# Fitting a Minibinder to a Dehydratase Subunit

How does a small protein grip a surface that mixes charged helices with loops bearing proline, leucine and glycine? Covering nonpolar atoms is generally favorable, but polar groups stripped of water need new partners. This site on the dehydratase medium subunit from Bacillota poses both problems for a 90-residue minibinder.

Target sequence: MHASFDAPKPEIKVFHVRNAVPKDVITEILLGIEEEGLPYSVEEKDPDTALYLAYQAAEASHLGVGIGIDSSEIVLHHIKLKEDEPLFSISAQNTEENYRSIGANAARVIKRMPFKAL

Starting binder: MSERERERLRRVIEYARELARRAREVARANGFSEEEIEFLVAALLFSYFALVPYLGGDDVPRFSPSFFTPKQLKRMARAHKRDVEEAARQ

This is the structural model for those sequences.
Amino acid sequence: MHASFDAPKPEIKVFHVRNAVPKDVITEILLGIEEEGLPYSVEEKDPDTALYLAYQAAEASHLGVGIGIDSSEIVLHHIKLKEDEPLFSISAQNTEENYRSIGANAARVIKRMPFKAL
Amino acid sequence: MSERERERLRRVIEYARELARRAREVARANGFSEEEIEFLVAALLFSYFALVPYLGGDDVPRFSPSFFTPKQLKRMARAHKRDVEEAARQ
């Protein structure tokens, strides 16, 4: 009846290792995406590298954009890039501003807007 | 442009008009100022049209103000205003 209601929701995907970072870090990243006006989903994962998780998230996303988070790094990836060459990688120990900015940049990939500095 | 492509474009634009109307309804119901409503509509339309190339076939993007809480919609409006103001200062 309504193909648009049955179609996959176009979401940026955020995968994070269980208990790898404080919840406030994840919240700040998500606020960055929210402010840019695109939907997202968050999924807790068994231990793996942020790089691998980001690429898996990008593969799972109909938008081809994913964020992966482990205890050391936060990675923003795109399905069309080589798996070991992400768009951005930052330390998991970072500023609130940089958490917000990498989230915003995930949306800005889709919106084709200039990236915020990290 | 083929007739199928033209027909799809009509559906994309029609959906955008409905999106804008619904966004105004939700914002007014939640007490947004007229300024906040204008920035919200602009932000949502920007996101909607950005999604069009990513969804294939003859479908339009599944995108709605109902994907967001009123608090999220207000943050979106404020962030868009900041972006516009920053661009104007160049």

All structures and binding effects described here are computed, not measured. Each mutant of the binder is compared with the parent sequence, meaning the best design so far.

## 1. L51K+F67P

Q: Binder L51, in helix 2, touches target P10, L38 and L63, while F67, in a binder loop, meets target K9 and P39. What do lysine and proline do here?

A: They are predicted to weaken binding greatly, and no reliable pose emerges. Burying a charge among nonpolar residues and losing an aromatic ring could both contribute.

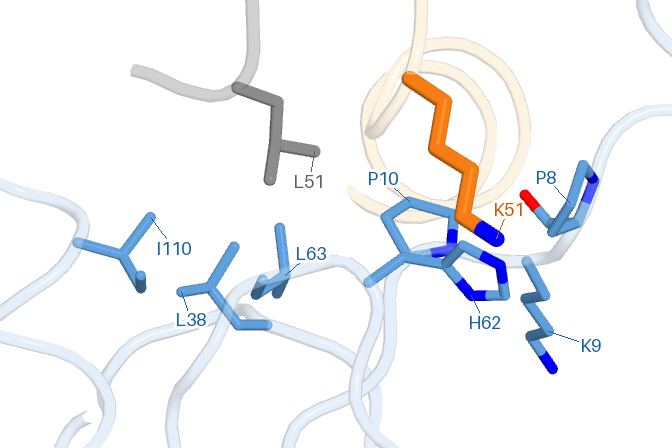
L51K with target P10, L38 and L63, showing the old side chain in gray, the new one in orange and target residues in blue. Here and below, any dashes link polar atoms that lie close in one sampled model; some don't hold up in repeat predictions, and the text doesn't count them.

## 2. A79E

Q: A79, in binder helix 3, rests against target E35. How does glutamate fare in its place?

A: The predicted loss is large, leaving the binder's placement uncertain. The longer, acidic side chain probably crowds and repels target E35.

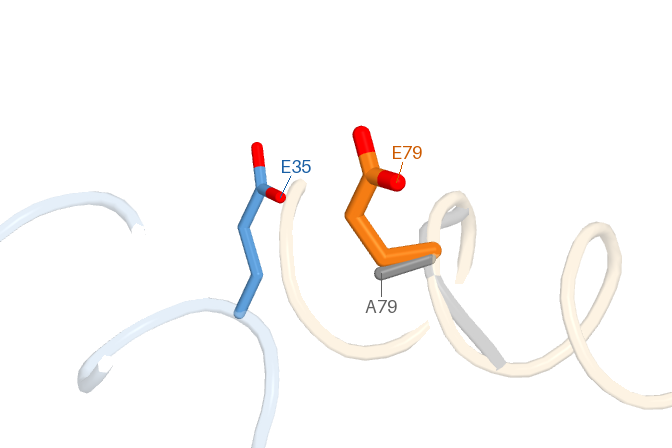
A79E with target E35.

## 3. F63V+F68M+M76Y

Q: Binder F63 touches target P39, F68 covers target G37, L38 and P39, and M76 meets target G37. What follows from changing all three?

A: The mutant is predicted to destabilize the complex severely. In a different pose, Y76 hydrogen-bonds to the target's G37 backbone, but V63 and M68 make no lasting contact. The two rings may have helped seat the binder loop.

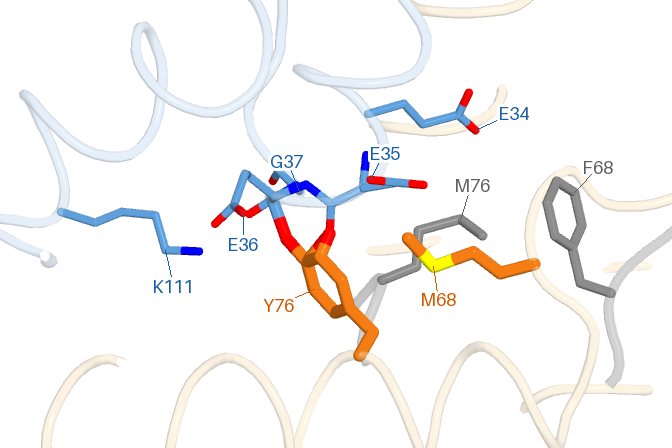
M76Y and F68M with target E34 through G37 and K111.

## 4. L51V

Q: Binder L51 sits among target P10, L38 and L63. Does a shorter nonpolar side chain matter?

A: Predicted binding is essentially unchanged, so the parent sequence stays. V51 keeps target P10 and L63 but loses L38, while binder R62 picks up target A7. This patch seems to tolerate a little less bulk.

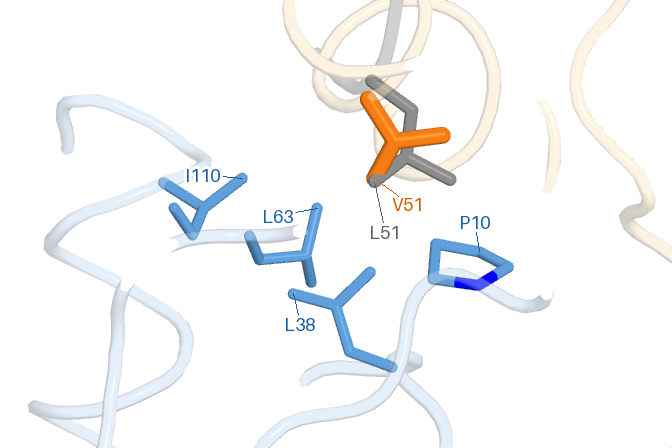
L51V with target P10, L38, L63 and I110.

## 5. A50S+F67A+R75K

Q: Binder A50 touches target K111, and F67 meets target K9 and P39. Binder R75 leans on target L31 and forms a salt bridge with E34. How do serine, alanine and lysine compare?

A: A large predicted loss follows, with no trustworthy pose. Lysine preserves the charge, so removing the F67 ring is a plausible cause, though this mutant cannot isolate it.

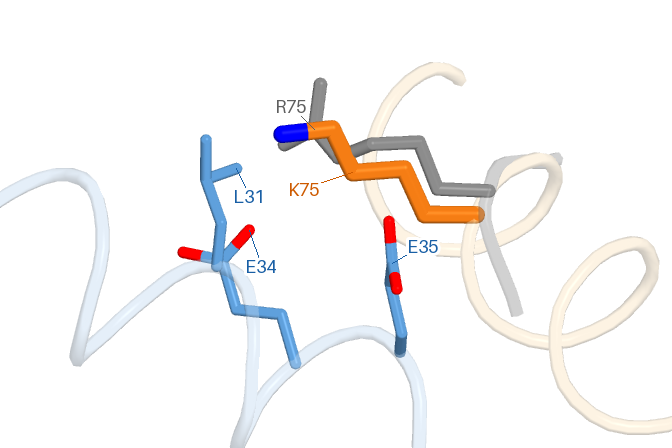
R75K with target L31, E34 and E35.

## 6. A50F+R82Y

Q: Binder A50 lies against target K111, and R82 pairs with the charge of target E35. What happens when both become aromatic?

A: Binding is predicted to weaken sharply, and the pose is uncertain. Phenylalanine may not fit where alanine does, and tyrosine cannot supply arginine's positive charge.

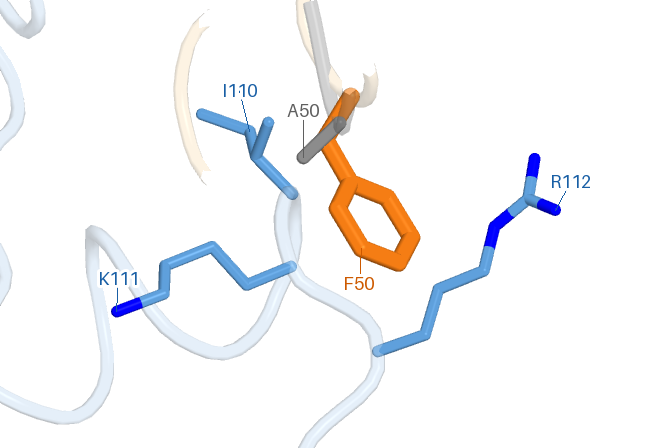
A50F with target I110, K111 and R112.

## 7. M76I

Q: M76, in binder helix 3, contacts target G37. What does a branched side chain change?

A: Isoleucine is predicted to strengthen binding, and M76I enters the parent sequence. I76 touches target E35 as well as G37. Glycine leaves the backbone accessible, and a compact, less flexible side chain may fit against it more snugly.

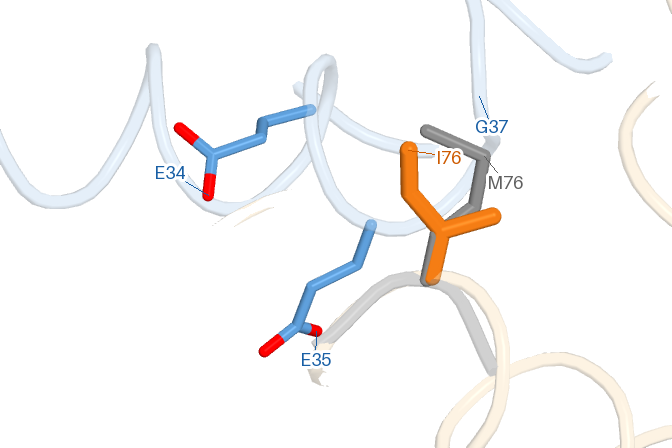
M76I with target E34, E35 and G37.

## 8. R62M+F67M+F68I

Q: Binder R62 hydrogen-bonds to the target's A7 backbone and touches its K9. F67 meets target K9 and P39, and F68 meets target G37 and L38. How do nonaromatic, hydrophobic replacements behave?

A: They are predicted to destabilize the complex greatly. M62 reaches target P10, but M67 and I68 disengage, and binder L51 trades target P10 for P39. The loop may need flat rings more than hydrophobicity alone.

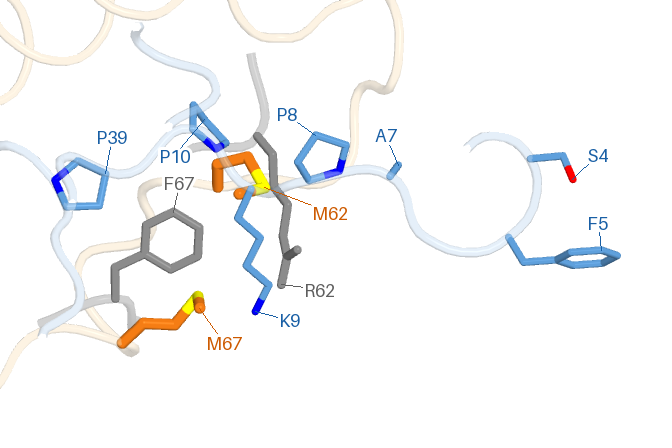
R62M and F67M with target A7, K9, P10 and P39.

## 9. S47N+R62F

Q: Binder S47, in helix 2, hydrogen-bonds to the backbone of target E36 and G37, while R62 engages target A7 and K9. What do asparagine and phenylalanine bring?

A: The result is a predicted gain, and both mutations carry forward. N47 keeps the backbone bonds, touches target L38 and K111, and hydrogen-bonds to the latter. F62 settles against target F5. Binder F67 adds target P10, although A50, Y54 and F63 give up contacts. The aromatic pairing, asparagine's reach or both could be responsible.

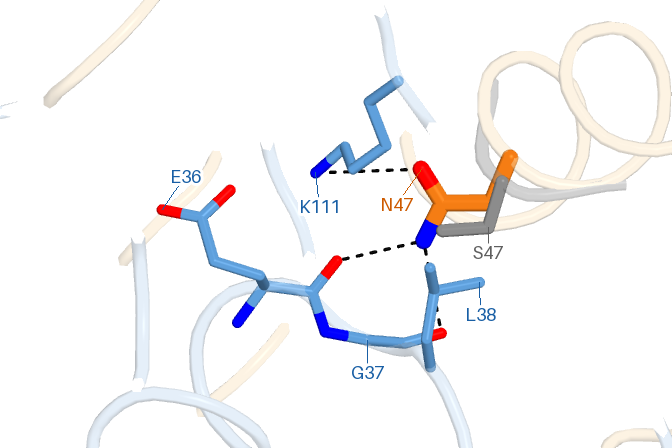
S47N with target E36, G37, L38 and K111.

## 10. R11D

Q: R11, in binder helix 1, touches target H2. What does reversing its charge do?

A: Predicted binding stays about level, and R11 is retained. D11 meets target M1 instead, binder R75 adds packing against target E34, and binder L55 leaves target P10. Charge seems unimportant near this end of the target chain.

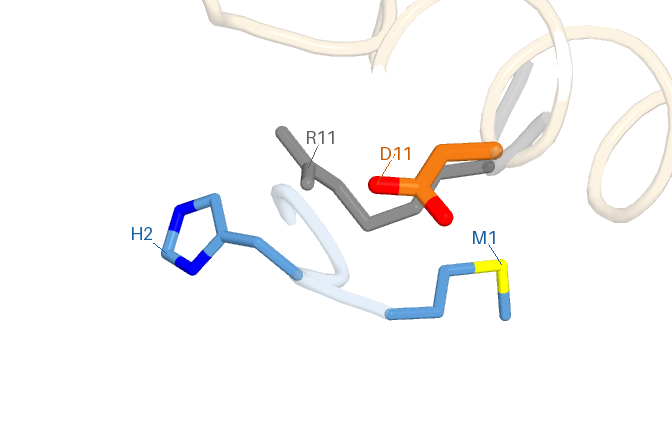
R11D with target M1 and H2.

## 11. V60Y+F67D

Q: In the binder loop, V60 touches target A3, and F67 spans target K9, P10 and P39. What if the first gains a ring and the second becomes acidic?

A: The pair is predicted to weaken binding drastically. The pose shifts, rearranging other contacts, while Y60 only grazes target P10 and D67 finds no stable partner. Any attraction to target K9 apparently cannot replace the ring's packing, though V60Y may share the cost.

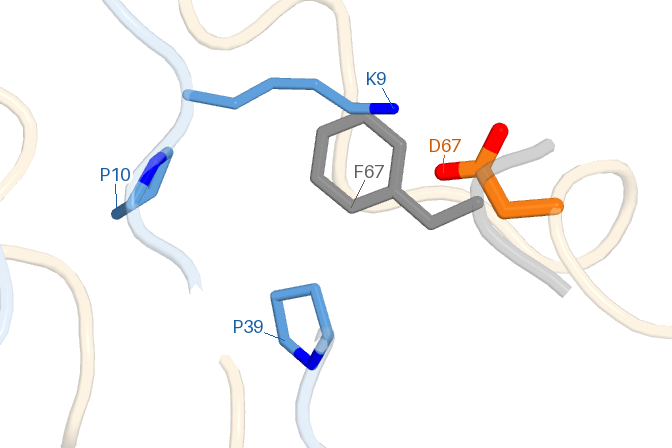
F67D with target K9, P10 and P39.

## 12. V12A+N47S+R75N

Q: V12, in binder helix 1, has no persistent target contact. N47 engages target E36 through L38 and K111, while R75 touches target L31 and E35 and forms a salt bridge with E34. What comes of shrinking all three?

A: This mutant is predicted to stabilize the complex and becomes the parent sequence. S47 hydrogen-bonds to the target's G37 backbone and N75 to target E34, while A12 remains unengaged. Binder A50 regains target K111, and binder Y54 touches target L63 and bonds to its backbone, though L55 loses target P10. Smaller side chains may let helix 2 seat better, but no single mutation can take the credit.

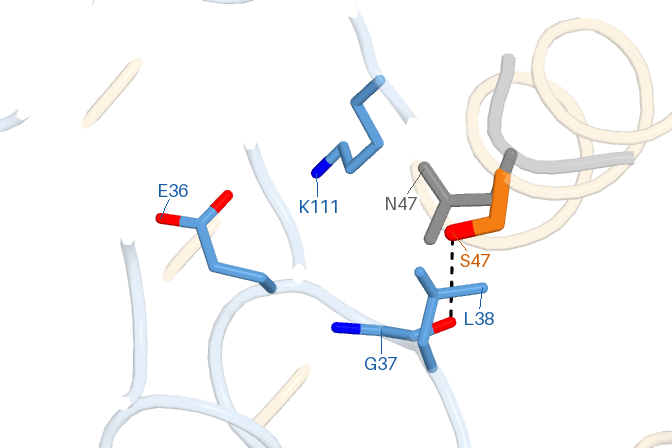
N47S with target E36, G37, L38 and K111.

## 13. F46H+F62P+F67W

Q: Binder F46 lies against target K111 and M113, F62 against target F5, and F67 against target K9, P10 and P39. How do other rings compare?

A: They bring a predicted loss. H46 and W67 keep the same partners, P62 moves to target A7, and binder S47 and D59 even add contacts. The contacts offer no clear explanation, although losing target F5 may matter.

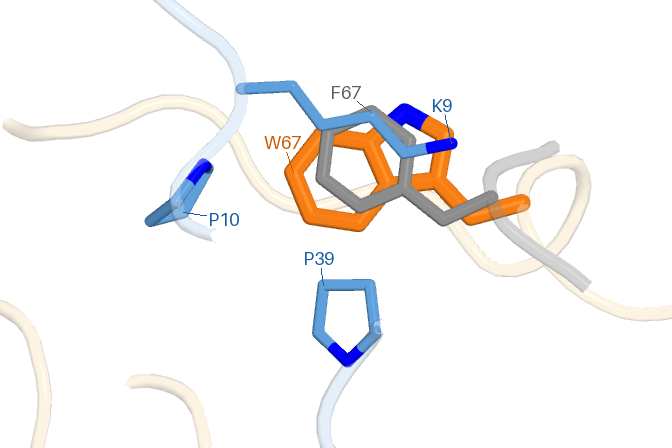
F67W with target K9, P10 and P39.

## 14. F62R+T69S

Q: Binder F62 touches target F5, while T69, also in the loop, has no regular target partner. What is the effect of arginine and serine?

A: Binding is predicted to weaken. R62 contacts target A7 instead of F5, and S69 stays unengaged. This again suggests that the aromatic pairing helps, though T69S could affect the loop's shape.

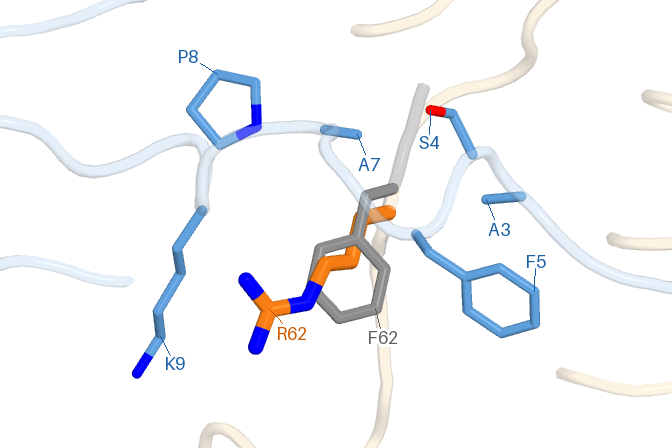
F62R with target F5, A7 and K9.

## 15. S47L+F67Q+Q72N

Q: Binder S47 bonds to the target's G37 backbone, F67 covers target K9, P10 and P39, and Q72 hydrogen-bonds to target E34 and Y40. Where do leucine, glutamine and asparagine lead?

A: They lead to a large predicted loss, without a dependable pose. Leucine's side chain cannot hydrogen-bond, glutamine lacks a ring, and asparagine has less reach, so any of them might contribute.

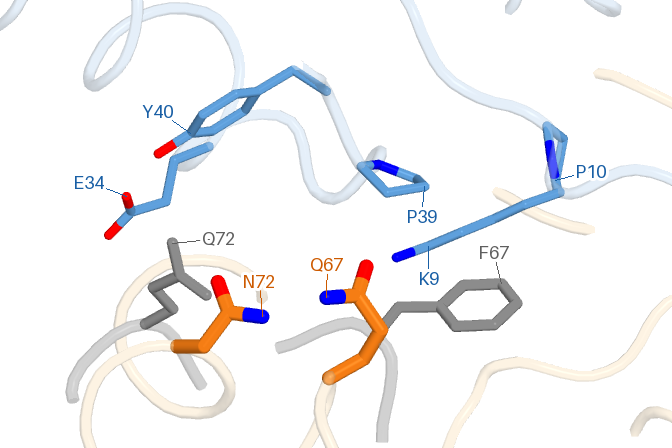
F67Q and Q72N with target K9, P10, E34, P39 and Y40.

## 16. Y54F+F63Q

Q: Binder Y54 touches target L63 and I110 and hydrogen-bonds to the target's H78 and L63 backbone. Binder F63 only brushes target P10 and G37 through P39. What if the first loses its hydroxyl and the second turns polar?

A: These mutations are predicted to destabilize the complex substantially. F54 keeps its packing but exchanges those hydrogen bonds for a backbone-mediated one with target H62, and Q63 bonds to the target's G37 backbone. Binder S47 and L51 gain contacts, while L55, F67 and F68 lose some. The hydroxyl may anchor helix 2, or F63 may brace the loop.

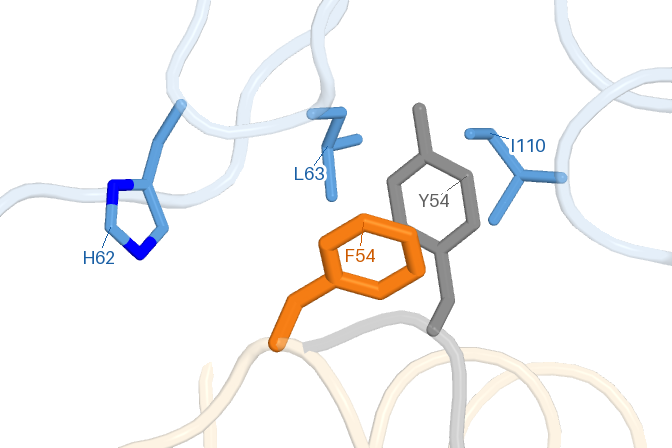
Y54F with target H62, L63 and I110.

## 17. F46Q+S47K+I76N

Q: Binder F46 meets target K111 and M113, while S47 and I76 both engage target G37. How do two amides and a lysine fare?

A: The mutant is predicted to weaken binding severely, and no convincing pose remains. Likely costs include lost nonpolar packing and a long, charged side chain crowding the target backbone.

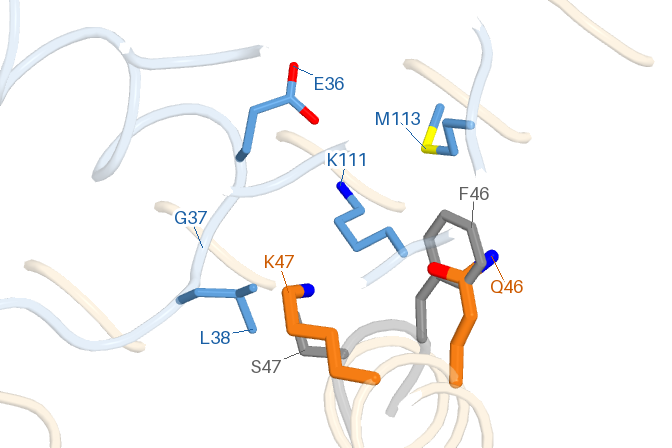
S47K and F46Q with target E36, G37, L38, K111 and M113.

## What this target wants

The best design is mutant 12, which carries V12A+R62F+R75N+M76I and shows a large predicted gain over the start, with a confidently modelled interface.

Final binder: MSERERERLRRAIEYARELARRAREVARANGFSEEEIEFLVAALLFSYFALVPYLGGDDVPFFSPSFFTPKQLKNIARAHKRDVEEAARQ

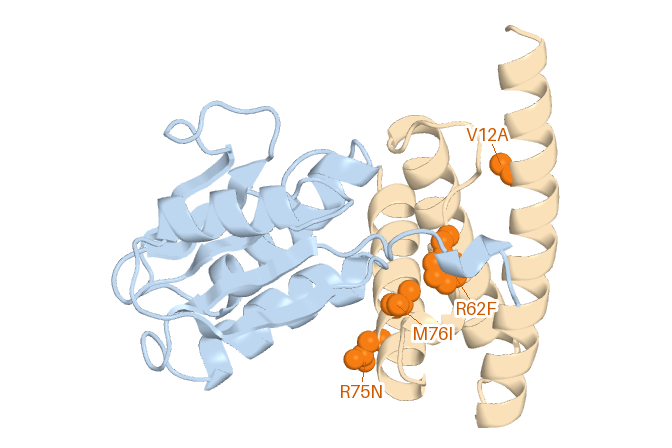
The final complex, with the target pale blue, the binder pale orange and side chains that differ from the start as orange spheres.

In binder helix 2, the predictions favor F46 and a small A50 against target K111, a small polar residue at 47 for the target's G37 backbone, leucine or valine at 51, and Y54 for both packing and hydrogen bonding.

In the binder loop, they favor phenylalanines: F62 on target F5, with F67 and F68 around target P39. Every mutant replacing F67 shows a predicted loss, although none changes it alone.

In helix 3, they favor the amides Q72 and N75 beside target E34, a compact nonpolar I76 over target G37, and a small A79 and positive R82 at target E35.

The predictions argue most directly against glutamate at binder position 79. Combined mutations also caution against charge at 51, bulk at 47 or 50, and stripping the loop of its rings.